# Charge Beside Aromatics: An Antibody Site on HolC

The target is a putative DNA polymerase III chi subunit, HolC, from Betaproteobacteria; the sequence may be one domain of it. In bacteria, chi belongs to the clamp-loader assembly of the replication machinery. The binder is an antibody Fv, a heavy and a light variable domain. Structures and binding effects alike are computed here, never measured, so whether any of these designs really binds is unknown.

Target sequence: MSEVVFHTGIAEPLGFACRMLRKAYRQGARVVVTAPASTLVALDRALWTFDERDFVPHLRVSAANAGTAQAARTPIWLVDGEPPADAPDILLNLGGEVPASAARFSRVIEIVGDTPDEAGAARERWRTWKAHGMVPTHHSAAKN

Starting binder, heavy then light chain: VH: QVQLLESGAELARPGASVKLSCKASGYTFAFSLNQWVRQRPGQGLEWIGAIAVFTGETRYSQKFKGKATLTADTSSSTASMQLSSLASEDSAVYYCARTHQEEKYWGQGTSVTVSS VL: DIQMTQSPSSLSASLGGKVTITCKANQDIDSKLAWYQHKPGKGPRLLIYYADNLDSGISSRFSGSGSGRDYSFSISNLEPEDAATYYCLQSHSPPRTFGGGTKLEIK

Predicted complex (target, then binder):
């Protein structure tokens, strides 16, 4: 069964996501990011500027541009809603809903901020991942 | 070695447009970020905007929205900036930069002079 | 936009000396600050990133420090080639913004 790792209590979720995506990109991984639309706008902005010496290649992908050669070549996908069928099989969720296609992902990373509302929503997503047969595990932000 | 070669000096009248180019040589252009900065005479550096070369997506400083239009052509390894509705305050040296995998390179600068 | 107040606007110093330049942001920028050197006829040159990290190949005579809103940049053991204009640049919040610059003359 595939793993879901919850990183909880994250004071700066966007910065944390940027650093994780940079690491994944440098290791040759392909990742689809899901989040609420406003969070994707903020993450996209952060990815453009967070590193003076590097740029993490990424693309907003929807059903309209998912089958393109450009999308296929881009390592980091930012998706509002359900990931397209050809999306990367590593999911980074930044406060979005658990996808209906949850079981297809070989690896899932959940990033959870440090507010009570975010913690509560994350507990609901934890139960949803378990219902899809995934194995959630927990990492506290105190070590990041 | 990567080099960024900028196009030559431009002389224009007020209200005209010019297109500046920045060509990368040597290494891959595909996943680079190209940025544009200017310096007006006697002034400091101003950030204009950036383009993700492979996707064509752009970001602009608010001051330069409608003034600058950034494009890129991966087949020729060229990033371009069109400056429209030129005014005397647009007279400056314009620099391009490339950022890729912990390396940052700058072009030599292109002088634009707008005179009546 | 984040405003970067750079001081001084110019300064003059002797060979072998040390100078310090400051930048103050109008909000916390979480050390997302770079220092650039700019000489006429050349493109800007990255010296320091993330407030205190030297870029590859940059002399340890250059250093940076600071956090929050307040940042400093120093050059020790000044050499003739250090005559240039120096800029800070924040990358915490778009659009990226430069400080006003500091022109350094070596006498």
């Amino acid at each position: 069964m595939s793993e879901v790792v919850f990183h909880t209590g994250i004071a700066e979720p966007l910065g944390f996501a940027c650093r994780m995506l940079r690491k994944a990109y440098r290791q040759g991984a392909r990742v689809v990011v899901t989040a609420p639309a406003s969070t994707l706008v903020a993450l996209d902005r952060a990815l453009w500027t967070f590193d003076e010496r590097d740029f993490v290649p990424h693309l907003r992908v929807s059903a309209a541009n998912a089958g393109t050669a450009q999308a296929a070549r881009t390592p980091i996908w930012l998706v509002d809603g359900e990931p397209p069928a050809d999306a990367p099989d590593i999911l980074l969720n930044l406060g979005g809903e658990v996808p209906a296609s949850a079981a297809r992902f070989s690896r899932v990373i959940e990033i959870v901020g440090d507010t009570p509302d975010e913690a509560g929503a994350a507990r609901e997503r934890w139960r949803t991942w378990k219902a899809h047969g995934m194995v959630p595990t927990h990492h506290s932000a105190a070590k990041n | 070695q990567v080099q960024l070669l900028e196009s030559g000096a431009e002389l224009a009248r007020p209200g005209a447009s010019v297109k500046l180019s920045c060509k990368a040589s040597g290494y891959t252009f595909a996943f680079s970020l190209n940025q544009w900065v200017r310096q007006r005479p006697g002034q400091g550096l101003e950030w204009i905007g950036a383009i993700a070369v492979f996707t064509g997506e752009t970001r602009y400083s608010q001051k330069f929205k409608g003034k600058a239009t950034l494009t890129a052509d991966t087949s020729s390894s060229t990033a371009s900036m069109q400056l429209s509705s030129l005014a005397s305050e647009d007279s400056a040296v314009y620099y391009c930069a490339r950022t890729h995998q912990e390396e940052k390179y700058w072009g030599q600068g292109t002088s634009v002079t707008v005179s009546s | 936009d984040i405003q970067m107040t750079q001081s001084p606007s110019s300064l003059s110093a002797s060979l072998g000396g040390k100078v310090t330049i400051t930048c103050k942001a109008n909000q916390d920028i979480d050390s997302k600050l770079a220092w650039y050197q700019h000489k006429p006829g050349k493109g800007p040159r990255l010296l320091i990133y993330y407030a205190d990290n030297l870029d590859s190949g940059i002399s340890s005579r250059f250093s940076g420090s600071g956090s929050g809103r307040d940042y400093s940049f120093s050059i020790s053991n000044l050499e003739p080639e250090d005559a240039a204009t120096y800029y800070c640049l924040q990358s915490h919040s778009p659009p990226r913004t430069f400080g006003g610059g500091t022109k350094l003359e070596i006498k």

Residues are numbered sequentially along each chain.

The site poses a mixed chemical problem. The target's Trp48 and Phe55 offer broad aromatic surface, which suits nonpolar partners. Close by, acidic Asp51, Glu52 and Asp54 surround basic Arg53, with Arg26 near at hand, so a charge that suits one residue may trouble its neighbor. A third region, from Pro57 to Leu59 and Gln70 to Pro75, mixes polar groups with small nonpolar patches.

In the starting model, heavy Leu33 and Ala52 cover the aromatics. Heavy Glu102 bridges Arg26 and Arg53, while heavy Lys104 and light Arg96 pair with Glu52. Light Asp55 pairs with Arg53, and heavy Arg59 with Asp44. Each step below is judged against the current lead, the best design so far.

## Step 1: heavy p.Leu33Asp and p.Gln101Met

This pair of mutations is predicted to impair binding severely, and the starting design remains the current lead. Heavy Leu33 rests against the target's Trp48 and Phe55, while heavy Gln101 reaches Asp54 through its backbone. With both changes the model finds no placement it trusts, so there are no new contacts to compare. An acidic side chain facing two aromatics is a likely problem, but the pair does not show how much each mutation contributes.

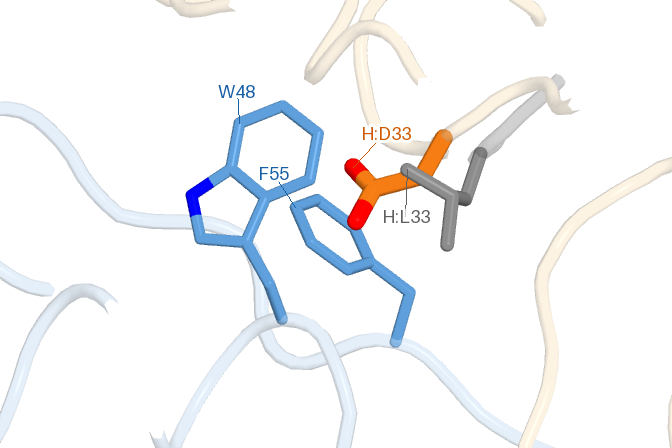
Heavy p.Leu33Asp, laid onto the earlier design's pose, with the old side chain in gray, the new one in orange and the target's Trp48 and Phe55 in blue. These views use one predicted model apiece and draw its polar contacts as dashes; some don't hold up in repeat predictions, and the text doesn't count them.

## Step 2: heavy p.Thr55Ser and p.Glu102Asp

Together these mutations are predicted to improve binding, and both enter the current lead. Heavy Ser55 keeps the backbone hydrogen bond to the target's Gln70. Heavy Asp102, with a shorter acidic side chain than Glu, keeps its salt bridges to Arg26 and Arg53 and its backbone pairing with Arg53, though it loses packing and sits near like-charged Asp51. Nearby, heavy Phe54 gains contact with Pro57 and Thr74. The contacts show what is preserved better than they explain the gain.

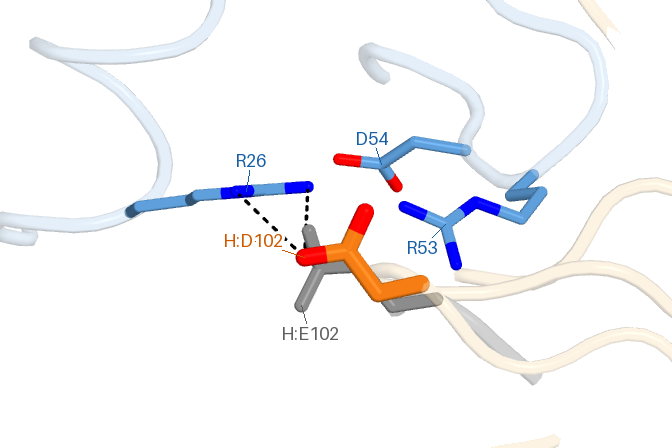
Heavy p.Glu102Asp beside the target's Arg26, Arg53 and Asp54.

## Step 3: heavy p.Leu33Met and light p.Asp55Leu

The combination is expected to hurt binding, so neither mutation is kept. Heavy Met33 still covers the target's Trp48 and Phe55, just as Leu33 does. The clearer change is in the light chain: Asp55 forms a salt bridge with Arg53, whereas Leu55 can only pack against it. Losing that charge pairing is a plausible reason for the decline, although the two mutations are not tested apart.

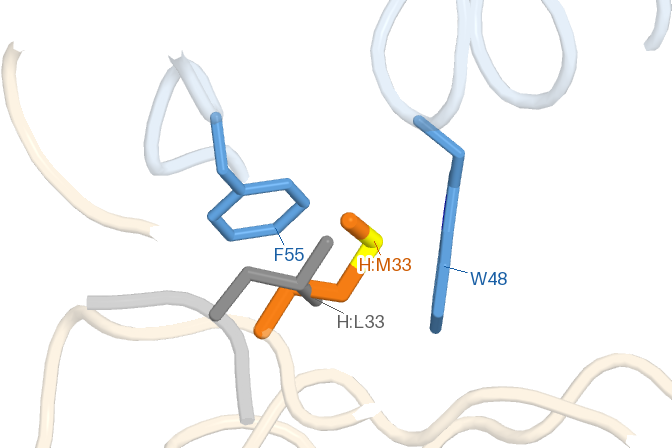
Heavy p.Leu33Met beside the target's Trp48 and Phe55.

## Step 4: heavy p.Ser55His and light p.Ser56Leu

Binding is predicted to be about the same, and the current lead stands. Heavy His55 keeps the backbone hydrogen bond to the target's Gln70, and its side chain adds one to the backbone of His58 while packing on Leu59 and Gln70. Light residue 56 only grazes Arg53, as Ser or as Leu. Elsewhere, heavy Gln101 gains a hydrogen bond to Tyr25, but heavy Phe54 loses its packing on Pro57. The added contacts bring no predicted advantage, and the model does not show why.

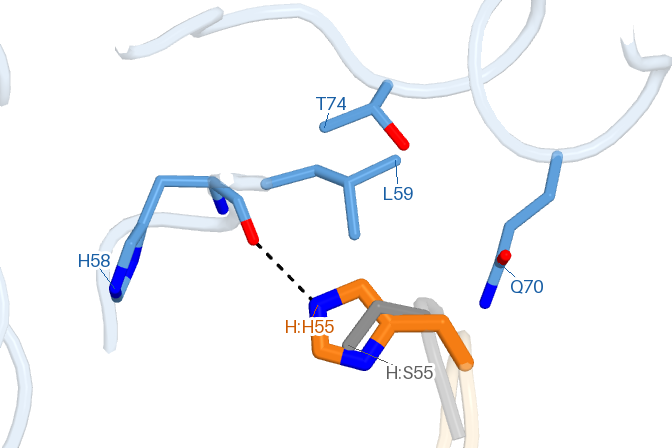
Heavy p.Ser55His with the target's His58, Leu59, Gln70 and Thr74.

## Step 5: heavy p.Thr99Ala and light p.Ser91Tyr

Here the prediction is for improved binding, and the pair joins the current lead. Heavy Ala99 still packs on the target's Arg53 and Asp54 despite its smaller side chain. Light Ser91 touches Thr49 and hydrogen-bonds to Glu52; Tyr91 gives up that bond to Glu52 but keeps the backbone bond to Thr49 and spreads over Phe50, Asp51 and Glu52. The larger aromatic surface may help, though the credit cannot be divided between the chains.

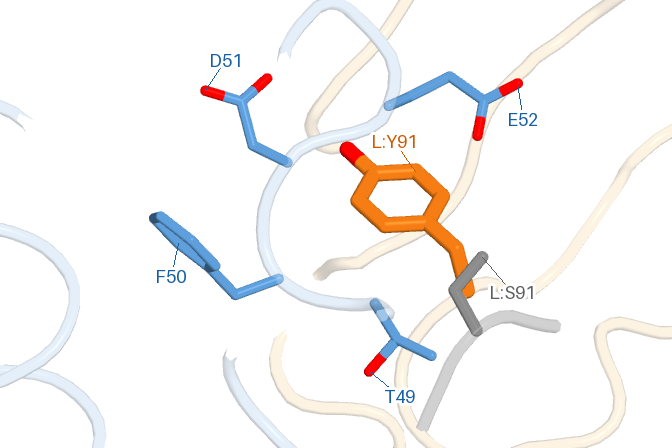
Light p.Ser91Tyr with the target's Thr49, Phe50, Asp51 and Glu52.

## Step 6: heavy p.Glu57Trp and p.Ala99Tyr

These two mutations are predicted to impair binding severely, and the current lead is unchanged. Contact area alone would not suggest it: heavy Trp57 reaches the target's Trp48, Phe55, Pro57 and Thr74, and heavy Tyr99 adds Arg26 to Arg53 and Asp54. Yet the whole pose shifts. Heavy Leu33 loses Trp48, and heavy Ala52 loses both Trp48 and Phe55. The likely reason is bulk, with two large side chains displacing an established fit.

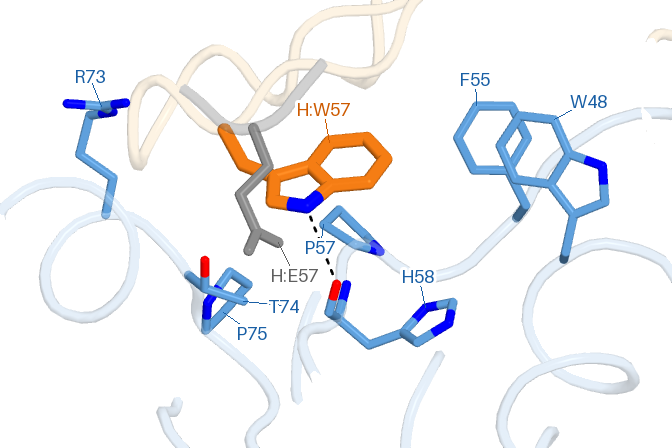
Heavy p.Glu57Trp, with the old binder laid onto the new pose, and the target's Trp48, Phe55, Pro57, His58, Arg73, Thr74 and Pro75.

## Step 7: heavy p.Phe31Gly

This single mutation is predicted to improve binding, and it becomes part of the current lead. Heavy Phe31 packs on the target's Pro57; Gly31, with no side chain, makes only slight contact with Tyr25, Phe55 and Pro57. Heavy Phe54 shifts its packing from His58 and Thr74 to Arg73 and Pro75, while heavy Glu57 comes near like-charged Asp44. The effect belongs to this mutation alone, but the contacts do not explain it.

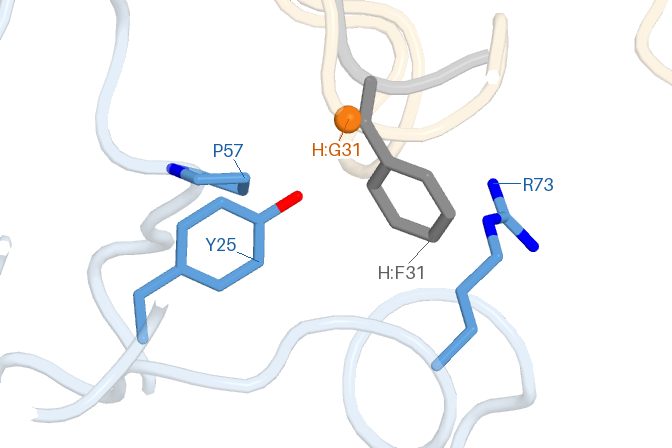
Heavy p.Phe31Gly with the target's Tyr25, Pro57 and Arg73.

## Step 8: heavy p.Phe54Val and p.Glu57Val

Little change in binding is expected, and the current lead stays in place. Heavy Val54 keeps the backbone hydrogen bond to the target's Arg73 and the packing on Pro57 and Arg73, exchanging Pro75 for Thr74. Heavy Val57 still packs on Trp48 and removes the negative charge near Asp44. With most contacts preserved, a near-tie is unsurprising.

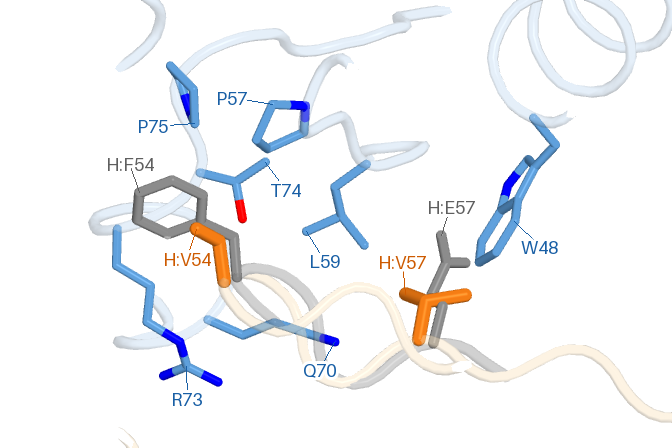
Heavy p.Phe54Val and p.Glu57Val around the target's Trp48, Pro57, Leu59, Gln70, Arg73, Thr74 and Pro75.

## Step 9: heavy p.Asp102Trp and light p.Pro94Trp

Binding is predicted to suffer severely, and both mutations are dropped. Heavy Asp102 forms salt bridges with the target's Arg26 and Arg53, and light Pro94 packs on Arg45 and Thr49. With Trp at both positions, the model offers no reliable arrangement. Trp is neutral and cannot replace the salt bridges of Asp102, which probably matters, but light Trp94 may share the blame.

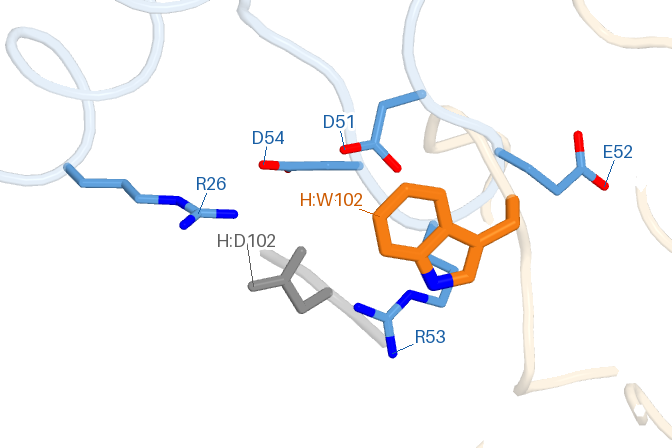
Heavy p.Asp102Trp, laid onto the earlier design's pose, with the target's Arg26, Asp51, Glu52, Arg53 and Asp54.

## Step 10: heavy p.Thr58His and p.Lys104Arg

This pair, too, is predicted to impair binding severely, leaving the current lead as it is. Heavy Thr58 makes only faint contact with the target's Trp48. Heavy Lys104 does more, with a salt bridge to Glu52, a side-chain hydrogen bond to that residue's backbone and packing on Arg53. Arg104 would keep the positive charge, so loss of charge cannot be the explanation. The variant has no dependable pose, and the cause remains open.

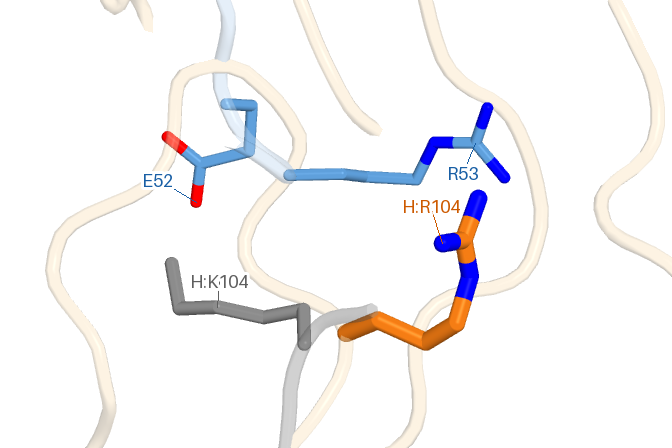
Heavy p.Lys104Arg, laid onto the earlier design's pose, with the target's Glu52 and Arg53.

## Step 11: heavy p.Glu57Asp and light p.Ser93Gly

The predicted effect is negligible, and the current lead carries on unaltered. Heavy Glu57 packs on the target's Trp48 while lying near like-charged Asp44. The shorter Asp57 only brushes Trp48 and Leu59, and the close approach to Asp44 disappears. Light Ser93 has no steady target contact, and Gly93 touches Arg45 and Thr49 only lightly. Lost packing and eased repulsion may offset each other.

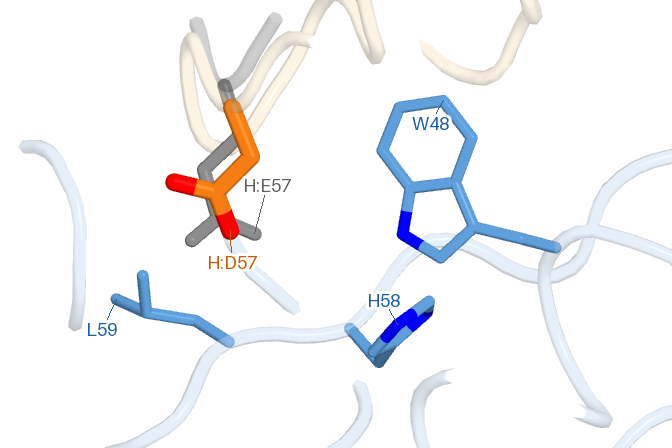
Heavy p.Glu57Asp with the target's Trp48, His58 and Leu59.

## Step 12: heavy p.Phe54Asn and light p.Pro94Leu

Jointly, these mutations are expected to help binding, and both are carried forward. Heavy Phe54 packs on the target's Pro57, Arg73 and Pro75. Asn54 keeps Pro57 and the backbone hydrogen bond to Arg73, and its side chain adds hydrogen bonds to Thr74 and the backbone of His58. Light Leu94 trades Arg45 for Trp48 while retaining Thr49. Asn's polarity suits its new partners, a reasonable but unisolated contribution.

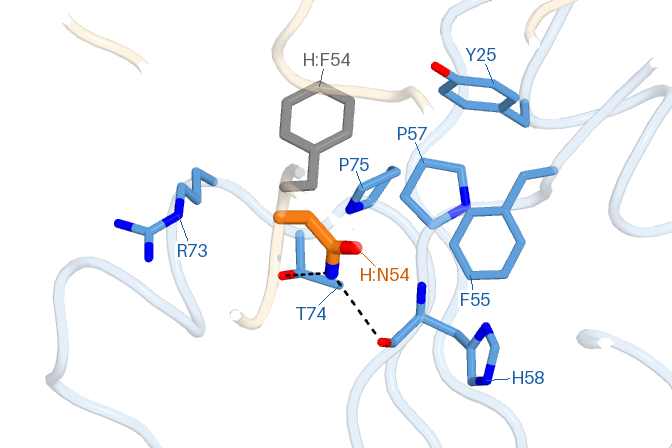
Heavy p.Phe54Asn with the target's Tyr25, Phe55, Pro57, His58, Arg73, Thr74 and Pro75.

## Step 13: heavy p.Ala50Pro and light p.Lys32Ile

The two mutations are predicted to impair binding, so the current lead is retained. Heavy Pro50 packs on the target's Trp48, which Ala50 scarcely reaches. Light Lys32 packs on Phe50, whereas Ile32 merely skims Thr49. Light Arg96 also loses its side-chain hydrogen bond to the backbone of Trp48. These light-chain losses may outweigh the heavy-chain gain, but the mutations are not separated.

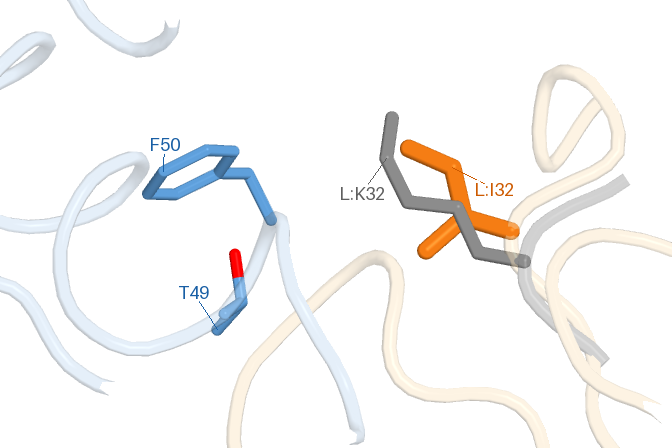
Light p.Lys32Ile with the target's Thr49 and Phe50.

## Step 14: heavy p.Ala99Lys and p.His100Gln

Predicted binding is essentially unchanged, and neither mutation is adopted. Heavy Lys99 keeps Ala99's packing on the target's Arg53 and Asp54, adds Phe55 and forms a side-chain hydrogen bond to the backbone of Asp51. Heavy Gln100 repeats the light contacts of His100 with Tyr25, Arg53 and Asp54. Meanwhile, heavy Asp102 comes near like-charged Asp54, which may offset part of what Lys99 gains.

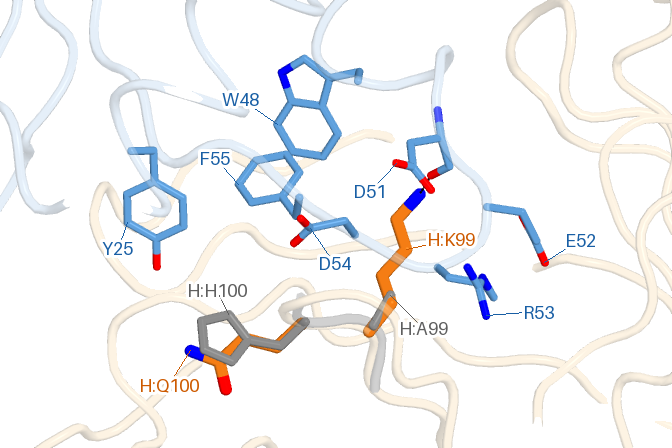
Heavy p.Ala99Lys and p.His100Gln with the target's Tyr25, Trp48, Asp51, Glu52, Arg53, Asp54 and Phe55.

## The best design

The lead formed with heavy Asn54 and light Leu94 is the overall best, and it is predicted to bind far better than the starting design. It also carries heavy Gly31, Ser55, Ala99 and Asp102, and light Tyr91.

Best binder, heavy then light chain: VH: QVQLLESGAELARPGASVKLSCKASGYTFAGSLNQWVRQRPGQGLEWIGAIAVNSGETRYSQKFKGKATLTADTSSSTASMQLSSLASEDSAVYYCARAHQDEKYWGQGTSVTVSS VL: DIQMTQSPSSLSASLGGKVTITCKANQDIDSKLAWYQHKPGKGPRLLIYYADNLDSGISSRFSGSGSGRDYSFSISNLEPEDAATYYCLQYHSLPRTFGGGTKLEIK

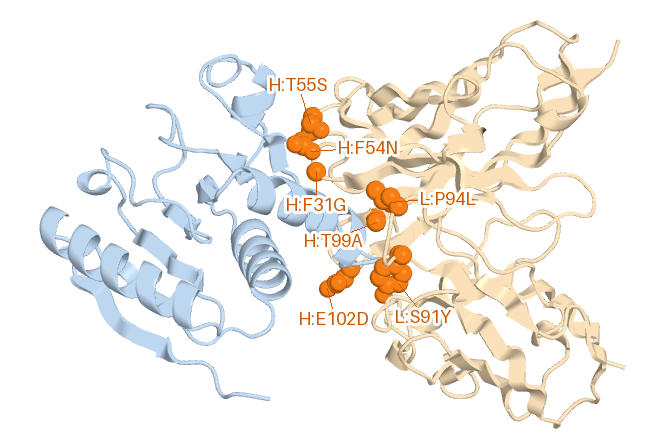
The whole final complex, with the target in pale blue, the binder in pale orange and the side chains that differ from the start as orange spheres.

## What this target wants from a binder

The predictions favor a compact nonpolar patch over the target's Trp48 and Phe55, supplied by heavy Leu33 and Ala52. Asp at heavy 33 appears only in a severely impaired pair, and Met, despite similar contacts, only in a weaker one.

Around Arg53, they favor acidic side chains at heavy 102 and light 55. Asp serves at both, while Trp at the first and Leu at the second occur in losing pairs. Glu52 calls for positive charge from heavy Lys104 and light Arg96, but Arg at heavy 104 is a doubtful substitute. Light Lys32 also looks worth keeping, with Ile as the untested-alone alternative.

Toward Pro57 and Thr74, heavy Asn54 combines packing with polar contacts, and heavy 31 is best left as Gly, the one preference isolated by a single mutation. Heavy 55 tolerates Ser or His while its backbone holds Gln70. Light Tyr91 and Leu94 add useful surface, each supported only within an improving pair.

The main thing to avoid is added bulk that disturbs the fit. Heavy 57 appears to tolerate Glu, Asp or Val, and heavy 99 Ala or Lys, but Trp and Tyr there together shift the pose. More contacts do not guarantee a better prediction.